Substitutions in a minibinder against a Halogeometricum DUF7344 domain-containing protein

Target sequence: MSRESEVQWDTILGTLAHEQRRRVYRRVVETDGPTSLDELARYLASGRDADAAELARTRTRLHHVHLPKLADADLVSWDGGDRISQGSFSDHISPDVASPPSTVRAGSLGGADD

Starting binder sequence: SIKDLVKDFLKKFIKAFKNGKFSFVKFFSMLKELVNKNGFKKPDINQFIDEAQKEINKVVEDSDSEEMEELKEHFLYFLYIFLLLLQ

The predicted pose of the binder on its target:
């Protein structure tokens, strides 16, 4: 394995180590065509009964932290605007990598089936 | 023992994670050697993850910081990926 491939995989795995980024990635891959920052923020907040302040914080973290990291890993395609779509590397990611069992989670969050 | 292996993995992971010089490929090679040296040919993922959760919880106990939650998430996820690749 080349050093460039090692660096790419380190970036991908470090990006997907965060649960919220795995949720965003999976949502983008499941969506036919592009989605938006607002739609992703609502998706992340939908299982938490989030109020407007929590939704705004979620949107801010998406814009400044999660989407830049996902885009840098080529897991999503995003230029900072309103359109987010699958990245060029998404076809190389096994579902097992993006969807670990709940026992791997750091927190004790209960989730509704969506 | 699984507990001793997990403690050693966690200690090394914390150091690498805080220094920002983490490489999964290099970390994978090191962990593979330690698992083989201790006779674990096909490690039970659930058993290792259960022990890993116990040990990381001791480290992050009484902490509310986002940094410690991120460390926990990364450790558990990377250990899971490592164990998955050993299967």
């Amino acid at each position: 394995m080349s050093r460039e491939s090692e660096v790419q995989w380190d970036t991908i795995l470090g990006t997907l180590a965060h649960e919220q980024r795995r949720r965003v990635y999976r949502r983008v891959v499941e969506t036919d065509g592009p989605t938006s920052l607002d739609e992703l923020a609502r998706y992340l907040a939908s299982g938490r009964d989030a109020d407007a302040a929590e939704l705004a914080r979620t949107r801010t973290r998406l814009h400044h932290v999660h989407l830049p990291k996902l885009a840098d890993a080529d897991l999503v395609s995003w230029d900072g605007g309103d359109r987010i779509s699958q990245g060029s590397f998404s076809d190389h990611i096994s579902p097992d990598v993006a969807s670990p069992p709940s026992t791997v989670r750091a927190g004790s969050l209960g989730g509704a089936d969506d | 023992s699984i507990k001793d292996l997990v403690k050693d993995f966690l200690k090394k992971f914390i150091k690498a994670f805080k220094n920002g010089k983490f490489s999964f490929v290099k970390f994978f090679s090191m962990l593979k050697e330690l698992v083989n040296k201790n006779g674990f040919k096909k490690p039970d993922i659930n058993q290792f993850i259960d022990e890993a959760q116990k040990e990381i919880n001791k480290v992050v106990e009484d902490s509310d910081s986002e940094e410690m939650e991120e460390l926990k998430e990364h450790f558990l996820y990377f250990l899971y990926i490592f164990l998955l690749l050993l299967q």

All structures and binding effects described here were computed from models of the complex, not measured.

1. Tryptophan went in place of binder Leu76, Tyr77 and Phe78, all in helix 4. Leu76 had touched target Val104, and Phe78 target Leu13, Gly14 and Ala17. Tyr77 had lain against target Leu13, Leu16, Ala17, Arg22 and Pro100 and hydrogen-bonded to the Val97 backbone. The result was a large predicted loss. No reliable pose emerged, perhaps because three adjacent indoles were too bulky.

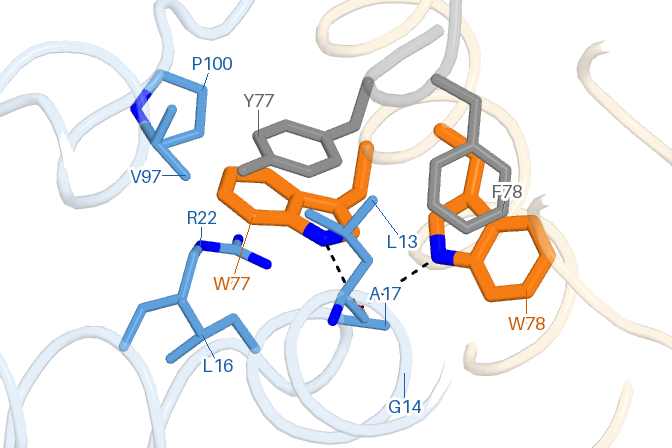
Tryptophans at 77 and 78 near target Leu13, Ala17 and Val97, with old side chains gray, new ones orange and target residues blue. Each close-up shows one of several predicted models, with close polar atoms joined by dashes; the description keeps to bonds found in a majority of the models.

2. The starting binder received threonine in place of Glu73, which grazed target Ala17, His18, Glu19 and Ala106, and histidine in place of Phe78. It scored far below the start and could not be placed with confidence. A polar imidazole may have suited the nonpolar patch around target Leu13 poorly.

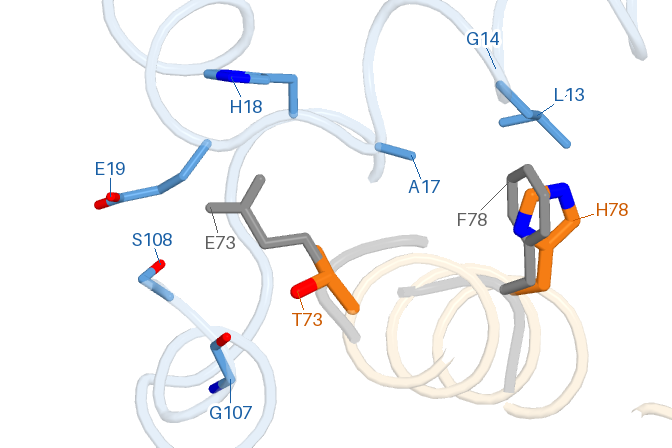
Thr73 and His78 near target Leu13, Ala17 and Glu19.

3. Aspartate went in place of binder His74, which rested on target Ala17, and phenylalanine in place of Leu84, which met target Asp96. The variant was much less likely to bind, by the model. Its position was uncertain, so a partly buried charge at 74 and crowding at 84 both remained possible causes.

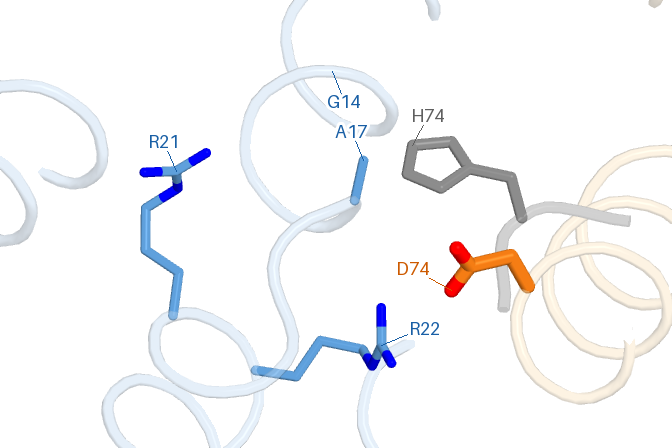
Asp74 near target Gly14, Ala17 and Arg22.

4. This step put threonine in place of binder Lys12 (helix 1) and serine in place of Lys41 (a loop), neither in steady contact with the target. The modelled interaction got stronger, and this became the best design so far. The new residues made no steady contacts either, but the pose shifted. Binder Val25 gained a backbone hydrogen bond to target Asp10, and Tyr80 reached target Leu109, while helix 3 let go of target Thr103. The effect was presumably indirect.

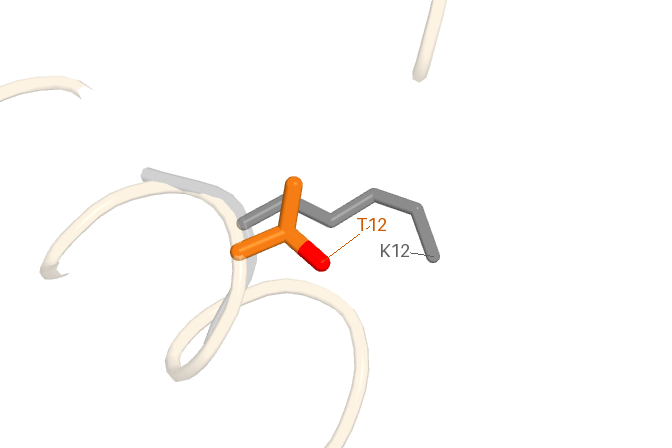
Thr12, with the old binder laid onto the new pose and no target residue close enough to draw.

5. Tyrosine went in place of binder Leu79, which had no steady contact, and glutamate in place of Tyr80, which touched target Leu109 and hydrogen-bonded to the Asp96 backbone. The pair was predicted to be deleterious. Glu80 touched only target Pro100, and the pose moved, bringing binder Glu73 near the like-charged target Glu19. Losing the ring and its hydrogen bond was a likely cause.

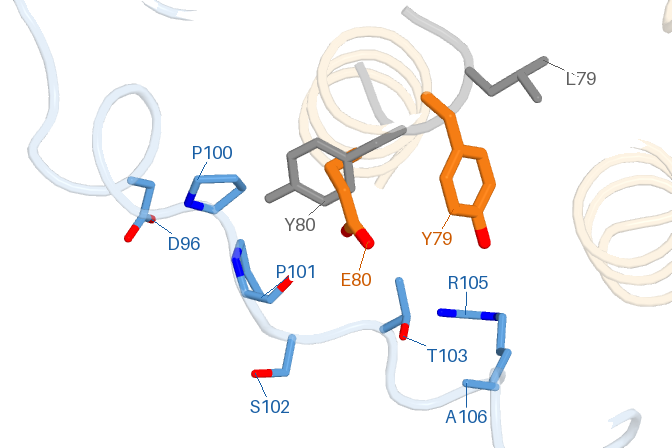
Tyr79 and Glu80 near target Asp96, Pro100 and Pro101.

6. The substitutions were arginine in place of binder Leu76, by now without steady contact, and tyrosine in place of Phe78, which touched target Leu13. They were predicted to be neutral and were not kept. Arg76 hydrogen-bonded to the backbone of target Ser102, and Tyr78 still met Leu13, suggesting room for an added hydroxyl.

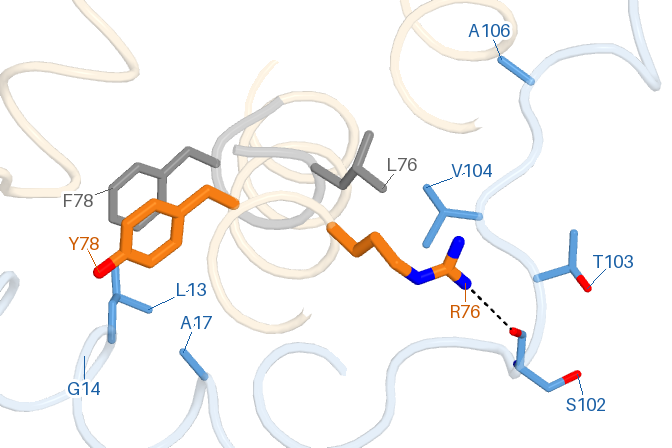
Arg76 and Tyr78 near target Leu13 and Ser102.

7. Valine went in place of binder Phe24 (helix 2), which touched target Leu13 and bonded through its backbone to Asp10. With it came isoleucine in place of the noncontacting Leu79 and phenylalanine in place of Leu83, a neighbor of target Leu109. The design scored below the best design so far. Val24 preserved both contacts, but Phe83 lost Leu109 and binder Leu84 lost target Val97, so poorer packing along helix 4 may have contributed.

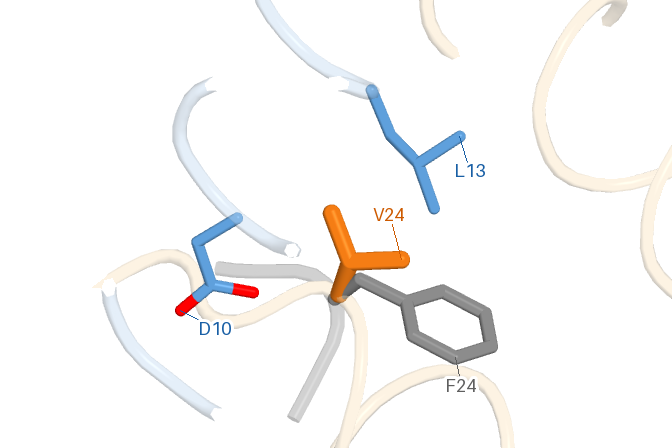
Val24 beside target Asp10 and Leu13.

8. The binder took lysine in place of Asn57 (helix 3, no steady contact), valine in place of Tyr80, and arginine in place of Leu84, which lay against target Asp96 and Val97. A large predicted loss followed, with no dependable pose. Valine could not supply the hydrogen bond of Tyr80, and arginine may have suited the nonpolar Val97 poorly.

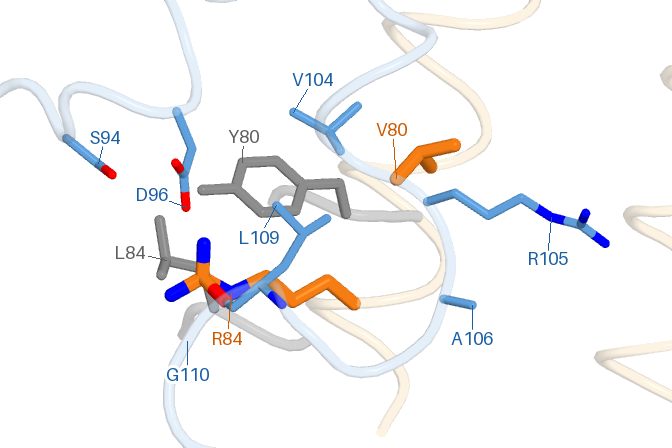
Val80 and Arg84 near target Asp96, Val104 and Leu109.

9. Glutamate in place of binder Tyr80 was paired with lysine in place of Leu84, changing both neighbors of target Asp96. The modelled interaction got much weaker, and the pose was unresolved. Any attraction between lysine and Asp96 apparently failed to make up for the nonpolar surface removed.

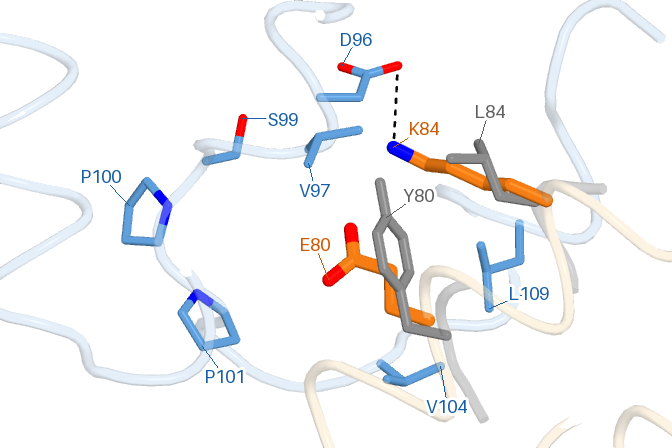
Glu80 and Lys84 near target Asp96, Val97 and Pro100.

10. Aspartate went in place of binder Glu73, at the fringe of target residues 17 to 19, and phenylalanine in place of Tyr77, which bonded to the target Val97 backbone. This was predicted to be deleterious. Asp73 stayed peripheral, and Phe77 kept the ring's contacts but lost the hydrogen bond, pointing to a role for the hydroxyl.

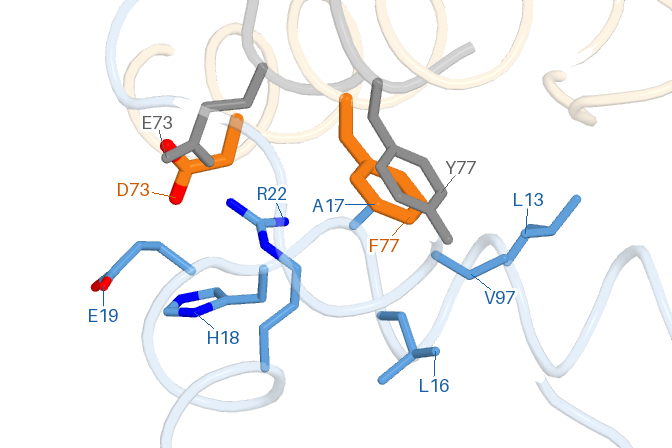
Asp73 and Phe77 near target Leu13, Glu19 and Val97.

11. This step put proline in place of binder Asp50 (helix 3, no steady contact), lysine in place of the peripheral Glu73, tyrosine in place of His74 beside target Ala17, and glutamate in place of Tyr80 beside target Asp96. The variant scored far below the best design so far, with no trustworthy pose. Proline may have disrupted its helix, and Glu80 had already accompanied losses.

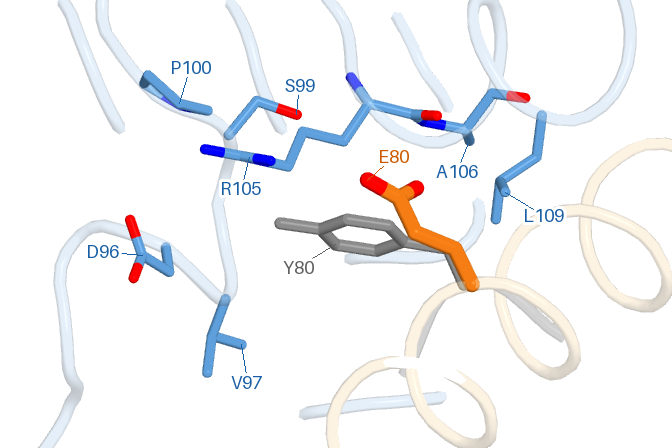
Glu80, laid onto the earlier design's pose, near target Asp96, Pro100 and Leu109.

12. Isoleucine went in place of binder Val59 (helix 3, no steady contact), aspartate in place of Glu73, and tryptophan in place of Tyr80. The modelled interaction was essentially unchanged, and none was retained. Trp80 kept the bond to the target Asp96 backbone and spread over Pro100, Pro101, Val104, Ser108 and Leu109, so another aromatic donor could apparently serve. The tolerance of Asp73 here also implicated Phe77 in step 10.

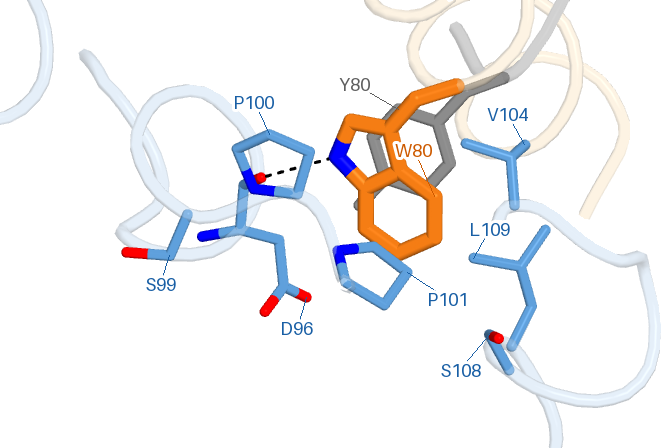
Trp80 among target Asp96, Pro100, Val104 and Leu109.

13. The binder received serine in place of Lys32 (helix 2), lysine in place of Pro43 (helix 3), glutamine in place of Glu73 and glutamate in place of Leu76. Of these, only Glu73 had even grazed the target with any regularity. The set brought a predicted gain and was carried forward. Gln73 hydrogen-bonded to the backbone of target Glu19, Glu76 brushed Val104, and binder Phe28 met target Leu13 as Phe78 and Ile81 left it. A neutral amide near an acidic residue plausibly helped, though it was not tested alone.

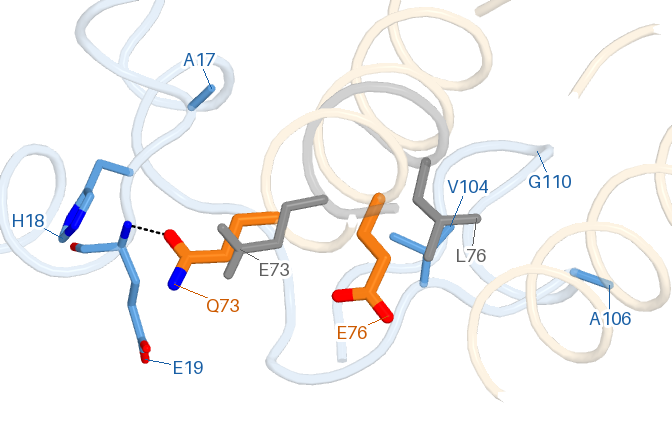
Gln73 and Glu76 near target Glu19 and Val104.

14. Methionine went in place of binder Gln73 and phenylalanine in place of Tyr77, the partners of the target Glu19 and Val97 backbones. Isoleucine in place of Leu83, beside target Leu109, and methionine in place of the free terminal Gln87 completed the step. The design was far less likely to bind, by the model. Met73 touched target His18, and Ile83 and Met87 both met Leu109, but the added packing seemingly could not offset the two lost hydrogen bonds.

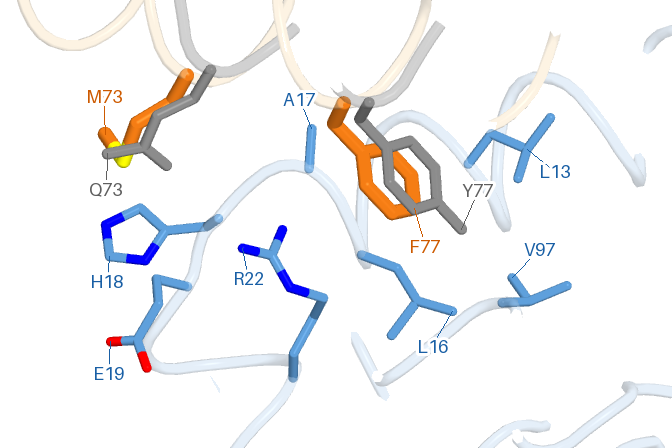
Met73 and Phe77 near target His18, Glu19 and Val97.

15. The substitutions were glycine in place of binder Asn46 (helix 3), which touched target Ala106, phenylalanine in place of Tyr77, and methionine in place of Tyr80, which covered target Asp96, Pro100 and Pro101. The predicted loss was large. Gly46 had no steady contact and Met80 reached only Pro101. Both tyrosine hydrogen bonds were gone, probably accounting for much of the drop.

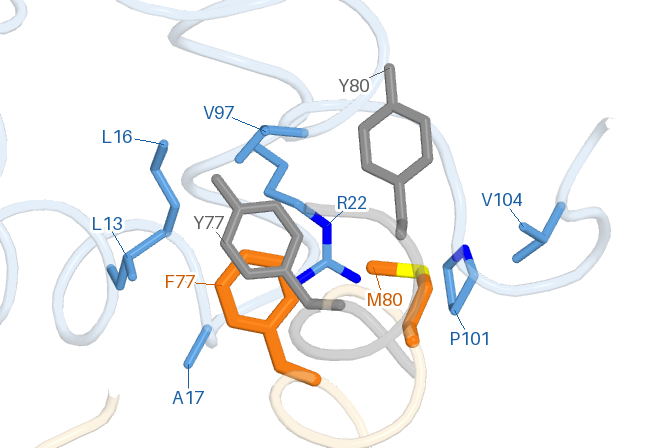
Phe77 and Met80 near target Leu13, Val97 and Pro101.

16. Tyrosine went in place of binder Phe24, then against target Leu13, Gly14 and Ala17; asparagine in place of Gln53 (helix 3), which skimmed target Thr103 and Val104; and glutamine in place of Tyr77. The modelled interaction got much weaker, with no settled pose. Glutamine could donate a hydrogen bond but probably could not fill the ring's space.

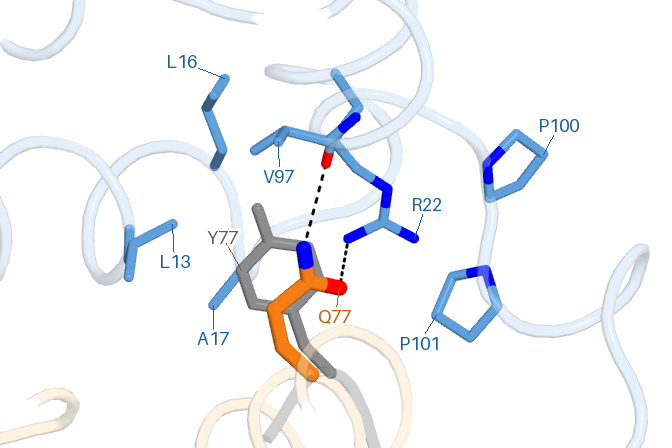
Gln77 near target Leu13, Leu16 and Val97.

17. Histidine went in place of both binder Ser23, a loop residue hydrogen-bonded to target Asp10, and its neighbor Phe24, with phenylalanine in place of Gln53. The variant scored far below the best design so far. His23 lost the serine's bond, while His24 bonded to Asp10 but left Leu13 and Ala17. Phe53 met target Val104 and Arg105, which apparently did not compensate.

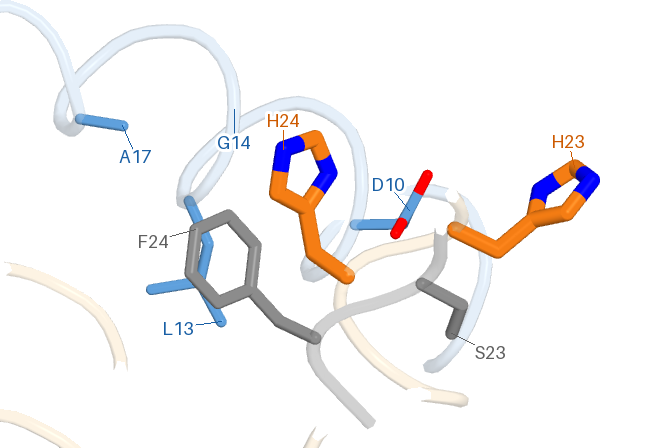
His23 and His24 near target Asp10, Leu13 and Gly14.

18. The binder took phenylalanine in place of Lys18 (helix 1) and lysine in place of Met30 (helix 2), both without steady contacts, and asparagine in place of the peripheral Gln53. The combination was predicted to be beneficial and became the best design so far. Only Asn53 came near the target, brushing Val104, so the contacts did not explain the gain.

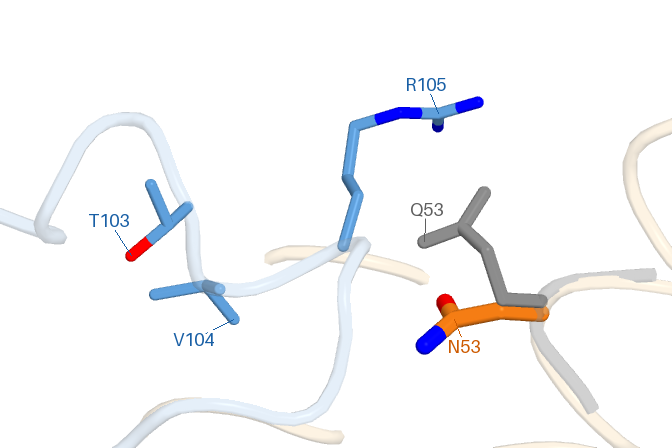
Asn53 near target Thr103, Val104 and Arg105.

19. Leucine went in place of binder Glu76, which had no steady contact, and tryptophan in place of Tyr80, which bonded to the target Asp96 backbone and touched Pro100, Pro101, Val104 and Leu109. A large predicted loss resulted, without a reliable pose. Leu76 and Trp80 had been tolerated together in step 12, so their effect seemed to depend on the rest of the binder.

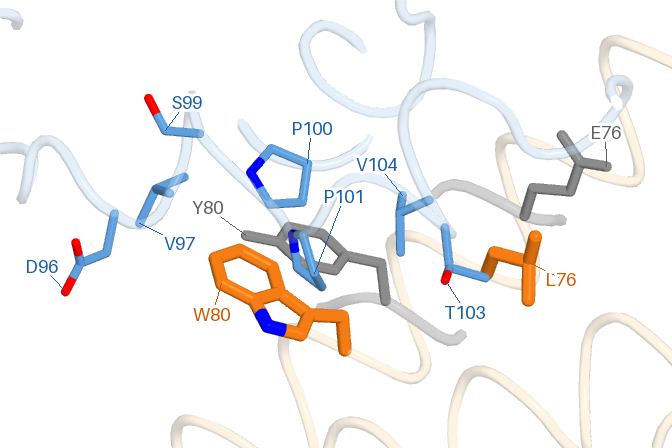
Leu76 and Trp80 near target Asp96, Pro100 and Val104.

The best design overall came from step 18 and included the substitutions of steps 4 and 13. It scored far above the start, with a confidently predicted interface.

Final binder sequence: SIKDLVKDFLKTFIKAFFNGKFSFVKFFSKLSELVNKNGFSKKDINQFIDEANKEINKVVEDSDSEEMEELKQHFEYFLYIFLLLLQ

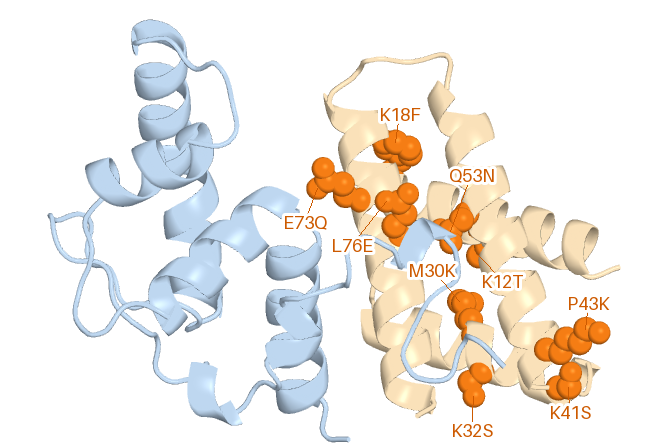
The final complex, with the target pale blue, the binder pale orange and side chains that differ from the start as orange spheres.

The predictions favored two tyrosines on binder helix 4, each combining ring packing with a hydrogen bond to the target backbone. Tyr77 lay against target Leu13, Leu16, Ala17 and Arg22 and bonded to Val97, while Tyr80 covered target Pro100, Pro101, Val104 and Leu109 and bonded to Asp96. Around them, the models favored aliphatic side chains at binder 81, 83 and 84 for target Val97 and Leu109, histidine at 74 against target Ala17, and a neutral amide at 73 for the target Glu19 backbone. At a second site, binder Ser23 and the backbone of Phe24 and Val25 held target Asp10, with Phe24 and Phe28 against target Leu13.

Predicted losses accompanied every replacement of Tyr77, nonaromatic residues at 80, charged or aromatic residues at 84, and every replacement of Phe24 or His74. These always came with other substitutions, so individual blame remained uncertain. Extra contacts alone did not ensure a predicted gain, and every gain included changes away from the interface.